# Tuning a minibinder against an ArsR family regulator

The target is an ArsR family transcriptional regulator from Thermococcus, or possibly one domain of it.

Target sequence: MKSIRVMKALEDGPKTIEEIAETTKLPKMEVRRYLLRFLEQGKIESYQKDGKLFWKIREKDEAEEEFKYI

Starting binder: MSLLEEEFSIAFEAAKNEKEQKEAAEKMIKKLAESVKKEGKISEADKRKLKTFLQAIKMLGGEDEAEAYEEAFEELIKSQ

Backbone model:
């Protein structure tokens, strides 16, 4: 599953979209679609470091704060 | 998922290039701003939508634009 490949690429640490695309061998357009899905599900977040945008898997407590469980 | 987020996901997935992906996010931000103006407040659900739309702009290299949209939204809220 392509979505699983994107999620697995993030499991060993934060990555830029370029790094995710290279690791998964997916076009950036597809990577963005999967990232949007994960973002809407509250599974990932982004941050800036050294002028680059990184994507990472969200911690449980942060996901609960952002996600409607009840 | 809200109707607005559902509309965004459909447009984002249908986009043929990066420009169309960015335009889809910008359209959603504008729709959300109109909704906030009509309601006179921003809900927690609206804040989550805004965050999603801004992060989509950032995916497309629009960090400066996302900051500008965020600042404009803060000003909108203060004027309510």
């Amino acid at each position: 599953m392509k979505s699983i490949r994107v999620m697995k690429a993030l499991e060993d640490g934060p990555k830029t979209i370029e790094e995710i695309a290279e690791t998964t061998k997916l076009p950036k357009m597809e990577v963005r679609r999967y990232l949007l899905r994960f973002l809407e599900q509250g599974k990932i977040e982004s941050y800036q470091k050294d002028g680059k945008l990184f994507w990472k898997i969200r911690e449980k407590d942060e996901a609960e704060e952002e996600f409607k469980y009840i | 998922m809200s109707l607005l987020e559902e509309e965004f996901s459909i447009a984002f997935e249908a986009a043929k290039n990066e420009k169309e992906q960015k335009e889809a996010a910008e359209k959603m931000i504008k729709k959300l701003a109109e909704s906030v103006k009509k309601e006179g407040k921003i809900s927690e659900a609206d804040k989550r939508k805004l965050k999603t739309f801004l992060q989509a702009i950032k995916m497309l290299g629009g960090e400066d634009e996302a900051e500008a949209y965020e600042e404009a939204f803060e000003e909108l809220i203060k004027s309510q």

All structures and binding effects here are predicted rather than measured, and could be wrong.

## Candidate 1: The first residue

The binder changes from M to Q at position 1. Predicted binding strength is far lower than for the baseline, which for now is the starting design.

Binder M1 only grazes target E40, yet with glutamine there the complex cannot be modelled reliably. So faint a contact does not explain the loss. M1 stays.

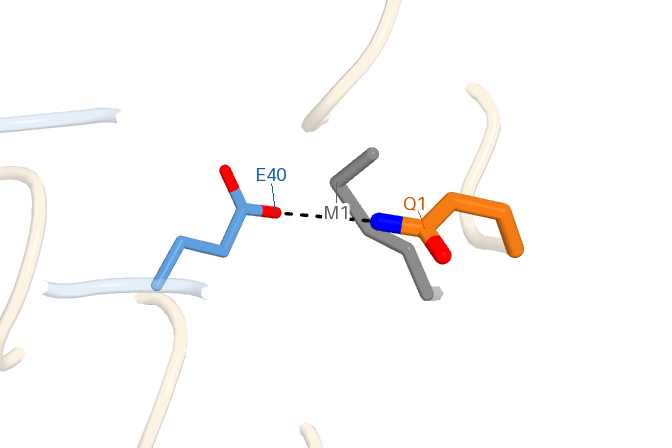
M to Q at position 1 near target E40, with the old side chain in gray, the new one in orange and the target in blue. These views use one predicted model apiece and draw its polar contacts as dashes; the text goes by what most predictions agree on, which may be fewer bonds.

## Candidate 2: Along helix 1

This candidate combines E to P at position 5, F to M at position 12 and E to R at position 13. The modelled complex appears far less stable than the baseline.

Originally, binder E5 brushes target E40, F12 rests against target R32, R33 and L36, and E13 forms a salt bridge with target R37. The variant has no dependable binding geometry. Proline may disrupt the helix, methionine lacks the flat ring, and arginine brings positive charge to a positive patch. Any of these could contribute, and none is kept.

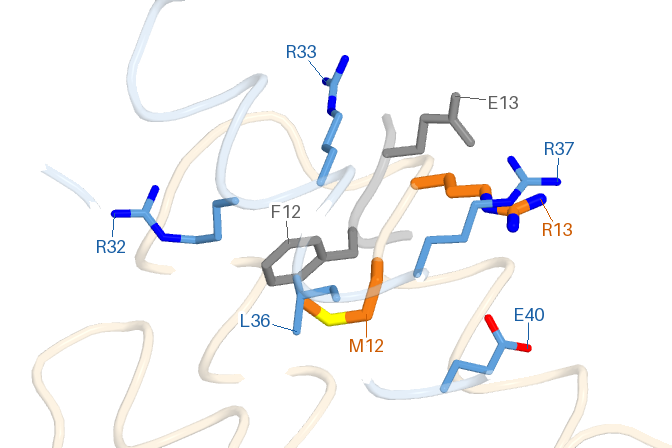
F to M at position 12 and E to R at position 13, with target R32, R33, L36, R37 and E40.

## Candidate 3: Aromatic side chains

The changes are N to W at position 17, M to W at position 59 and E to Y at position 63. Predicted binding falls far short of the baseline.

Binder M59 normally nestles among target I17, R32, L35, L36 and W55, while binder E63 hydrogen bonds to target Q48 and N17 skims target M29. With the rings added, the binder's placement becomes uncertain. Crowding at position 59 is plausible but not isolated here. All three changes are dropped.

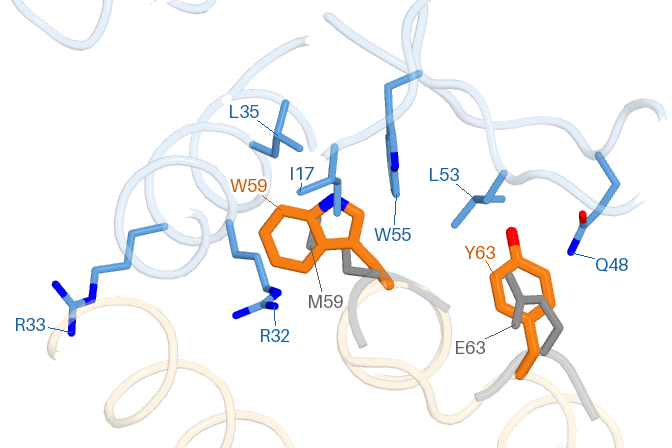
M to W at position 59 and E to Y at position 63, overlaid on the earlier pose, with target I17, R32, R33, L35, Q48, L53 and W55.

## Candidate 4: Position 59 alone

The only change is M to L at position 59. Computed binding strength seems far lower than for the baseline.

Leucine is hydrophobic too, but no convincing complex emerges. The pocket around target I17, L36 and W55 probably suits methionine's long, flexible chain better than a shorter, branched one. M59 remains.

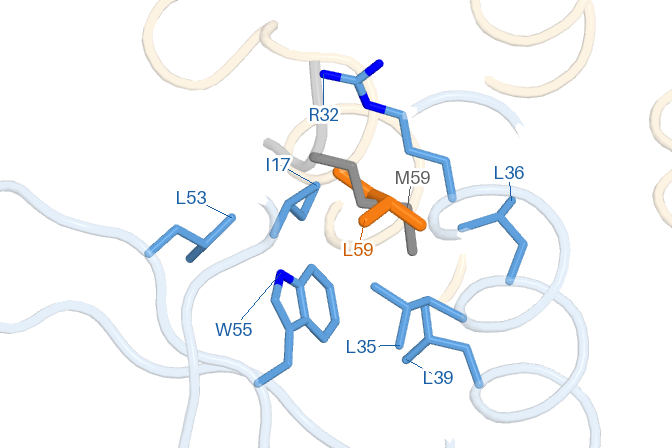
M to L at position 59 among target I17, R32, L35, L36, L39, L53 and W55.

## Candidate 5: Charge on helix 3

Next comes E to K at position 44. The predicted complex appears more stable than the baseline.

Neither side chain keeps a lasting contact with the target, so direct contacts do not explain the gain. Longer-range attraction to the target's glutamate-rich end is one possibility. K44 joins the baseline.

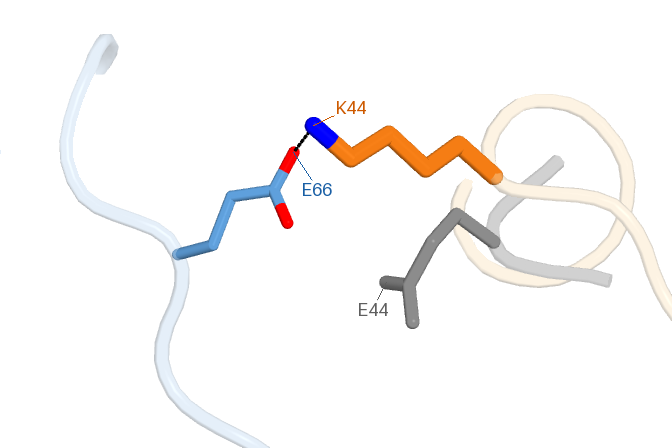
E to K at position 44, with target E66.

## Candidate 6: The first residue again

M to Q at position 1 returns, now alongside binder K44. The variant is predicted to underperform the baseline by a wide margin.

In this baseline, binder M1 lies against target E40, and glutamine again leaves the docking unresolved. The repeat suggests that methionine matters here, though this contact hardly accounts for the size of the effect. M1 is retained.

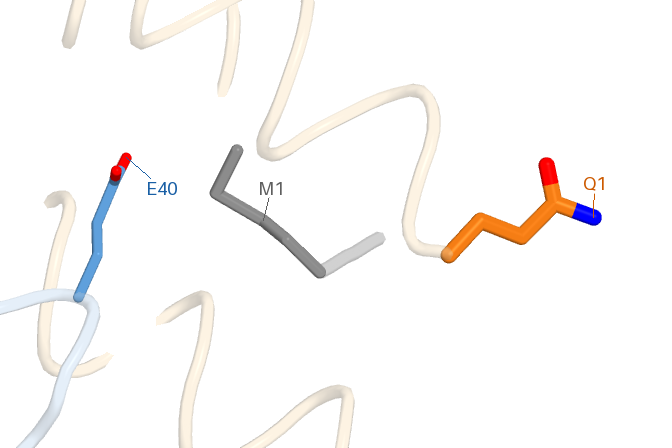
M to Q at position 1, overlaid on the earlier pose, with target E40.

## Candidate 7: A shorter acid

Helix 2 changes from E to D at position 18. Expected binding strength is lower than for the baseline.

Both acids form a salt bridge with target R32, but the shorter aspartate no longer lies along it. Elsewhere, hydrogen bonds from binder S9 to target E40 and from the binder E13 backbone to target R33 disappear. New contacts with target M29 and L36 apparently do not compensate, and the baseline stands.

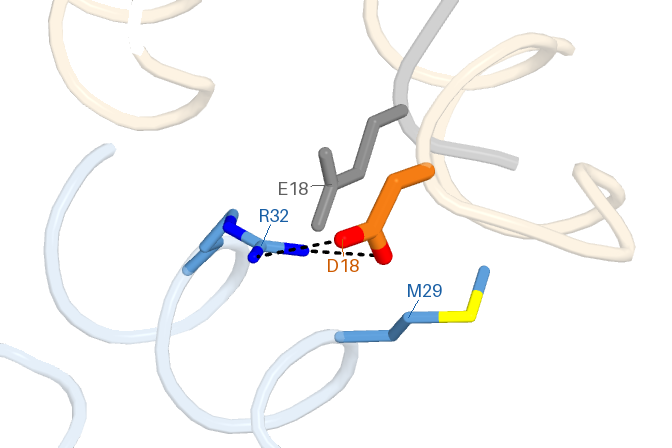
E to D at position 18 beside target M29 and R32.

## Candidate 8: Across three helices

E to D at position 18 now comes with Q to L at position 55 and E to V at position 63. Carrying these, the modelled complex appears more stable than the baseline.

Binder D18 keeps the salt bridge to target R32. Binder Q55 touched target L39 and hydrogen bonded to target S46, whereas leucine settles against target L53 and W55. Binder V63 still touches target Q48, whose hydrogen bond passes to binder K58.

Since D18 alone was unfavorable, the gain probably comes from one or both nonpolar replacements, which suit the hydrophobic side chains on the target's strands. All three changes carry forward.

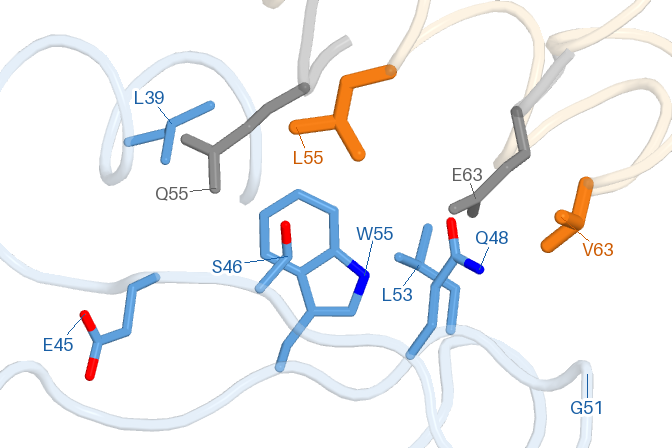
Q to L at position 55 and E to V at position 63, with target residues including L39, S46, Q48, L53 and W55.

## Candidate 9: Charge on helix 4

The change is E to K at position 67. Predicted binding roughly parallels the baseline.

Neither residue holds a steady contact with the target in this design, which fits the indifference to charge. Binder E67 stays.

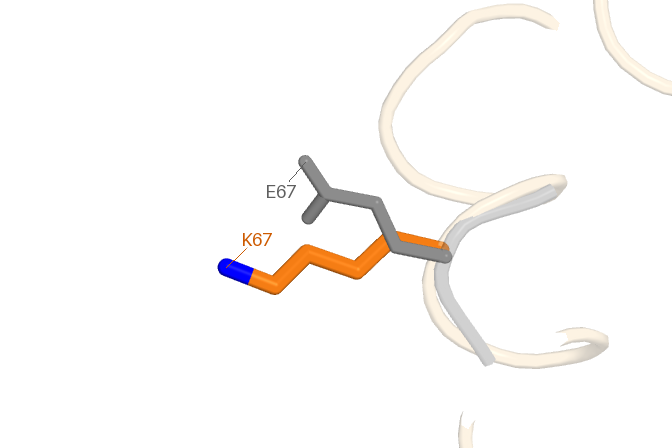
E to K at position 67, with no target residue near enough to draw.

## Candidate 10: A ring at position 60

This candidate has L to Y at position 60. Modelled binding strength seems far lower than for the baseline.

Binder L60 leans on target R32. Tyrosine preserves that contact and adds a hydrogen bond to it, so the contacts alone do not explain the drop. The larger polar ring may fit poorly beside an arginine that several binder residues share. L60 is kept.

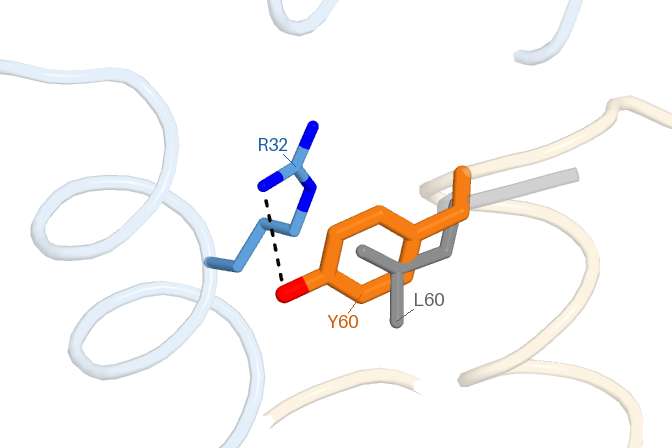
L to Y at position 60 next to target R32.

## Candidate 11: A loop side chain

The loop after helix 1 changes from K to Q at position 16. The computed complex appears about as stable as the baseline.

Both side chains only brush target M29, suggesting that the positive charge contributes little here. The change is not adopted.

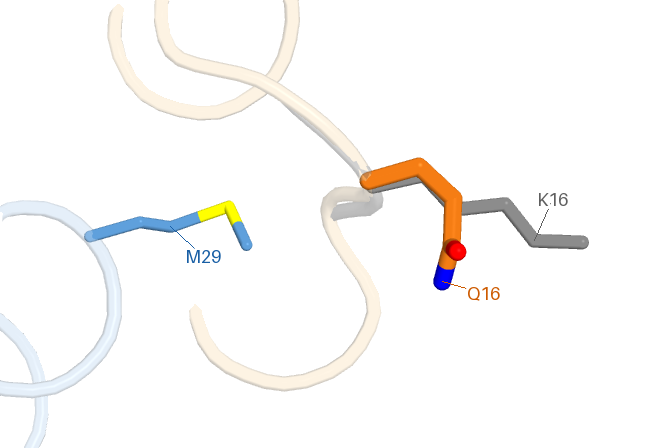
K to Q at position 16 near target M29.

## Candidate 12: Charge, length and bulk

The changes are E to R at position 13, D to E at position 18 and L to Y at position 55. The variant's predicted binding underperforms the baseline.

Binder R13 replaces a salt bridge with a positive charge close to target R33 and R37, and binder A15 loses its backbone hydrogen bond to R33. Binder E18 pairs with target K28 as well as R32, while Y55 contacts target L39 and W55 but leaves L53. Repulsion at position 13 is a reasonable suspect, though the effects cannot be separated. The baseline holds.

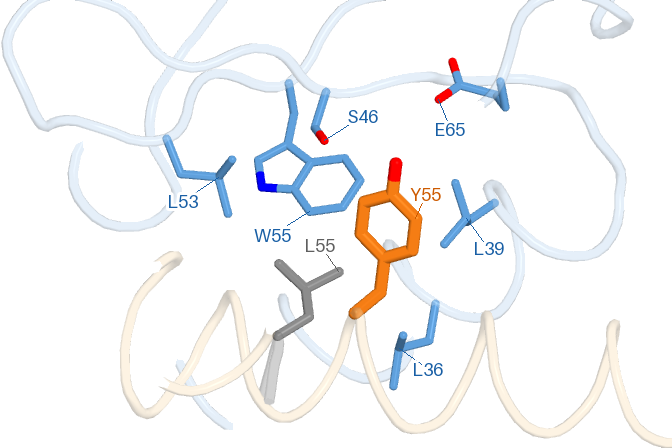
L to Y at position 55, with target L36, L39, S46, L53, W55 and E65.

## Candidate 13: Glycine in the loop

Here the change is A to G at position 15. Predicted binding strength is far below the baseline.

The backbone of binder A15 hydrogen bonds to target R33, but glycine makes no lasting contact. The binder shifts: its F8 and F12 move off target L36 and R32 toward E40 and R37, and its D18 loses the salt bridge to target R32. Glycine has the same backbone atoms, so its extra flexibility may be what unsettles the loop. A15 stays.

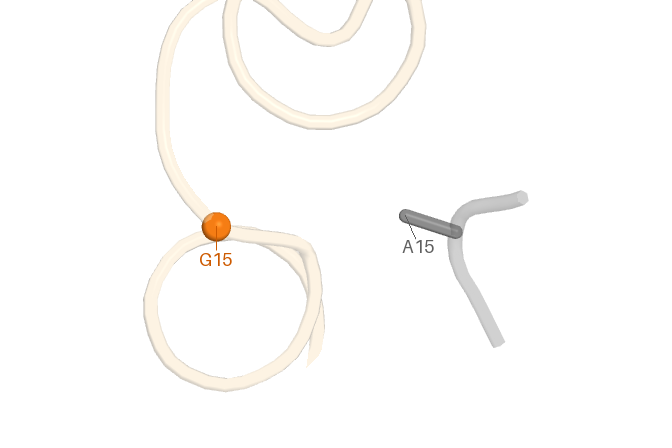
A to G at position 15, with the old binder overlaid on the new pose and no target residue near enough to draw.

## Candidate 14: Alanine on helix 3

The change is K to A at position 58. The modelled complex appears far more stable than the baseline.

Binder K58 hydrogen bonded to target Q48 and lay against target L53, while alanine only grazes target L53 and I70. The new packing appears elsewhere, as binder K47 meets target F67 and Y69, and binder L50 also reaches Y69. Removing the long lysine may let the target's C-terminal tail settle along helix 3. A58 enters the baseline.

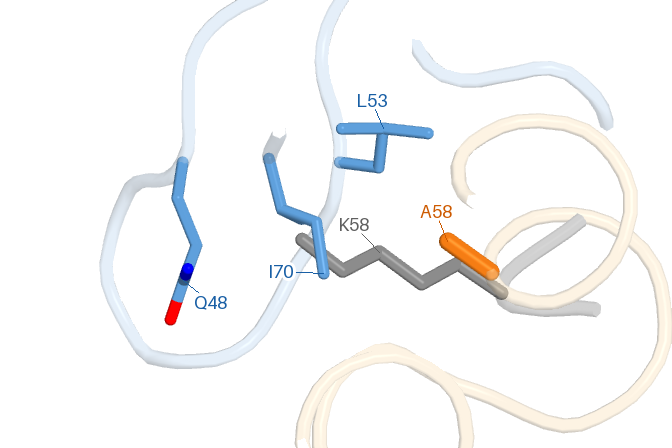
K to A at position 58, with target Q48, L53 and I70.

## Candidate 15: Moving a branch

Next is L to I at position 54. Computed binding is about on a par with the baseline.

Binder L54 touches target Y69 and I70. Isoleucine keeps only I70, and binder L55 and V63 lose their contacts with that residue. The tail seems to tolerate some rearrangement of hydrophobic packing, but with no clear gain, L54 remains.

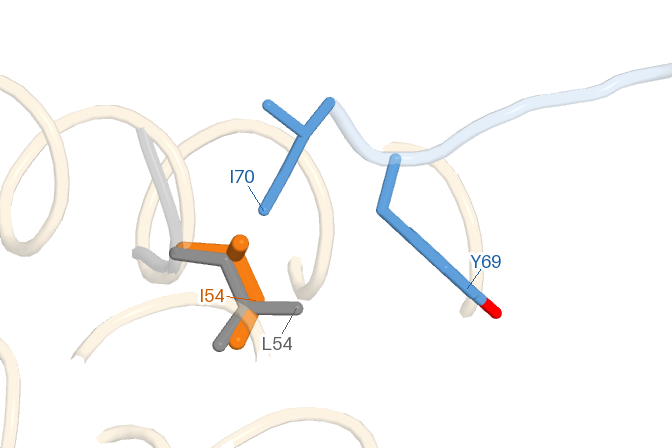
L to I at position 54 beside target Y69 and I70.

## Candidate 16: Charge on helix 1

This candidate carries E to K at position 5. Predicted binding strength seems level with the baseline.

Binder E5 sits near the like charge of target E40, whereas lysine rests against it and forms a salt bridge. The lack of benefit may reflect exposure to water, which weakens both attraction and repulsion. The change is left out.

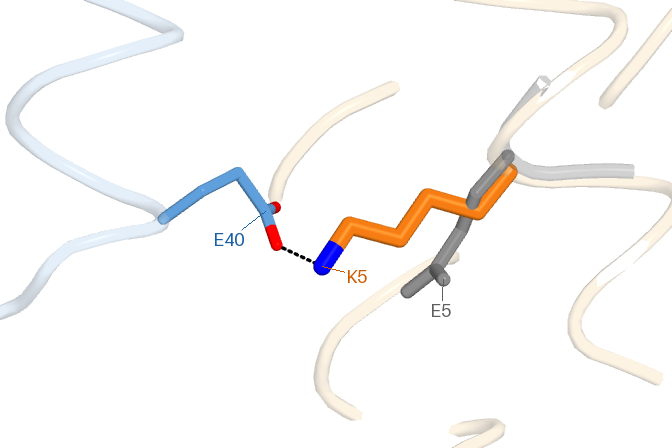
E to K at position 5 next to target E40.

## Candidate 17: One base for another

The change is R to K at position 48. The predicted complex appears about as stable as the baseline.

Binder R48 forms a salt bridge with target E40, which lysine scarcely reaches. Together with the previous candidate, this suggests that charge pairing with E40 counts for little. The binder keeps R48.

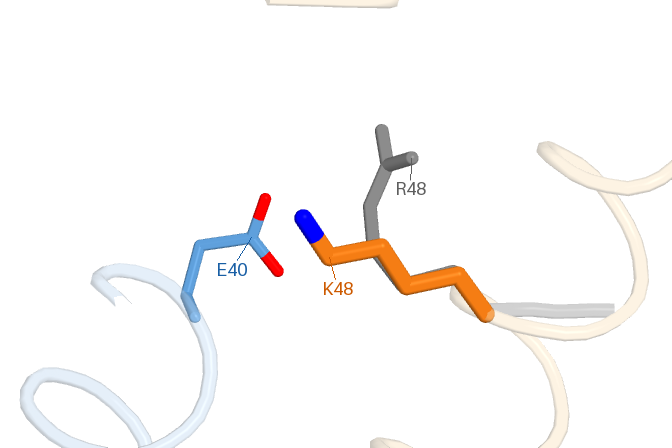
R to K at position 48 near target E40.

## Candidate 18: Positions 12, 21 and 48

This candidate combines F to N at position 12, Q to R at position 21 and R to Y at position 48. Its binding is predicted to underperform the baseline by a large margin.

Binder N12 barely reaches target R32, where phenylalanine covered R32, R33 and L36. Binder R21 gives up glutamine's hydrogen bonds to target R32 and the M29 backbone, and Y48 trades target E40 for F67. Binder E13 also loses its links to target R33 and R37. Disruption along this target helix probably drives the loss, but no single change can be blamed. None is kept.

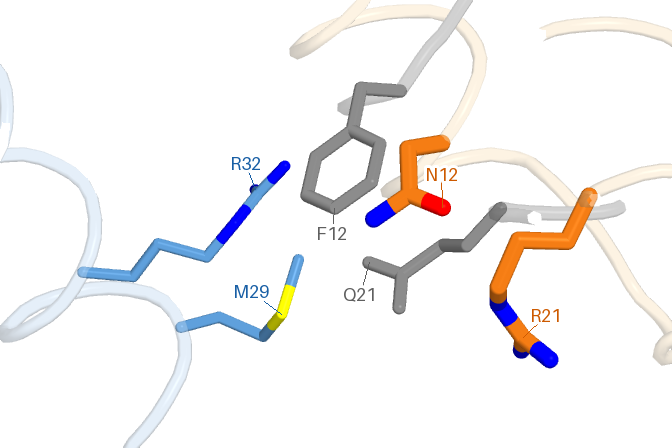
F to N at position 12 and Q to R at position 21, with the old binder overlaid on the new pose, near target M29 and R32.

## The best design

Candidate 14 is the best overall, with predicted binding far stronger than at the start. It carries E to D at position 18, E to K at position 44, Q to L at position 55, K to A at position 58 and E to V at position 63.

Final binder: MSLLEEEFSIAFEAAKNDKEQKEAAEKMIKKLAESVKKEGKISKADKRKLKTFLLAIAMLGGVDEAEAYEEAFEELIKSQ

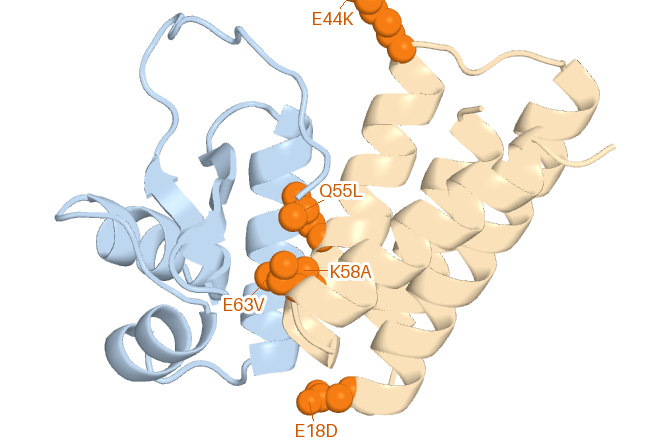
The final complex, with the target in pale blue, the binder in pale orange and side chains that differ from the start as orange spheres.

## What this target wants from a binder

Along the target helix bearing R32, R33, L36 and R37, the predictions favor aromatic packing flanked by acids. Binder F8 and F12 supply the rings, E13 and D18 the salt bridges, and Q21 and the A15 backbone the hydrogen bonds. Nearby, they favor flexible methionine at binder position 59 and leucine at 60.

Toward target L53 and W55 and the tail residues F67, Y69 and I70, the favored surface is largely nonpolar: binder L50, L54, L55 and V63, with a small residue at 58. Lysine at binder position 44 also helps in the models, without a steady contact.

The predictions argue against glutamine at binder position 1, glycine at 15, leucine at 59 and tyrosine at 60. Arginine at 13 and losing the ring at 12 also look unfavorable, though both appear only alongside other changes. Adding or removing a salt bridge to target E40 makes little difference. Overall, the models favor a well-fitting surface over simply adding polar contacts.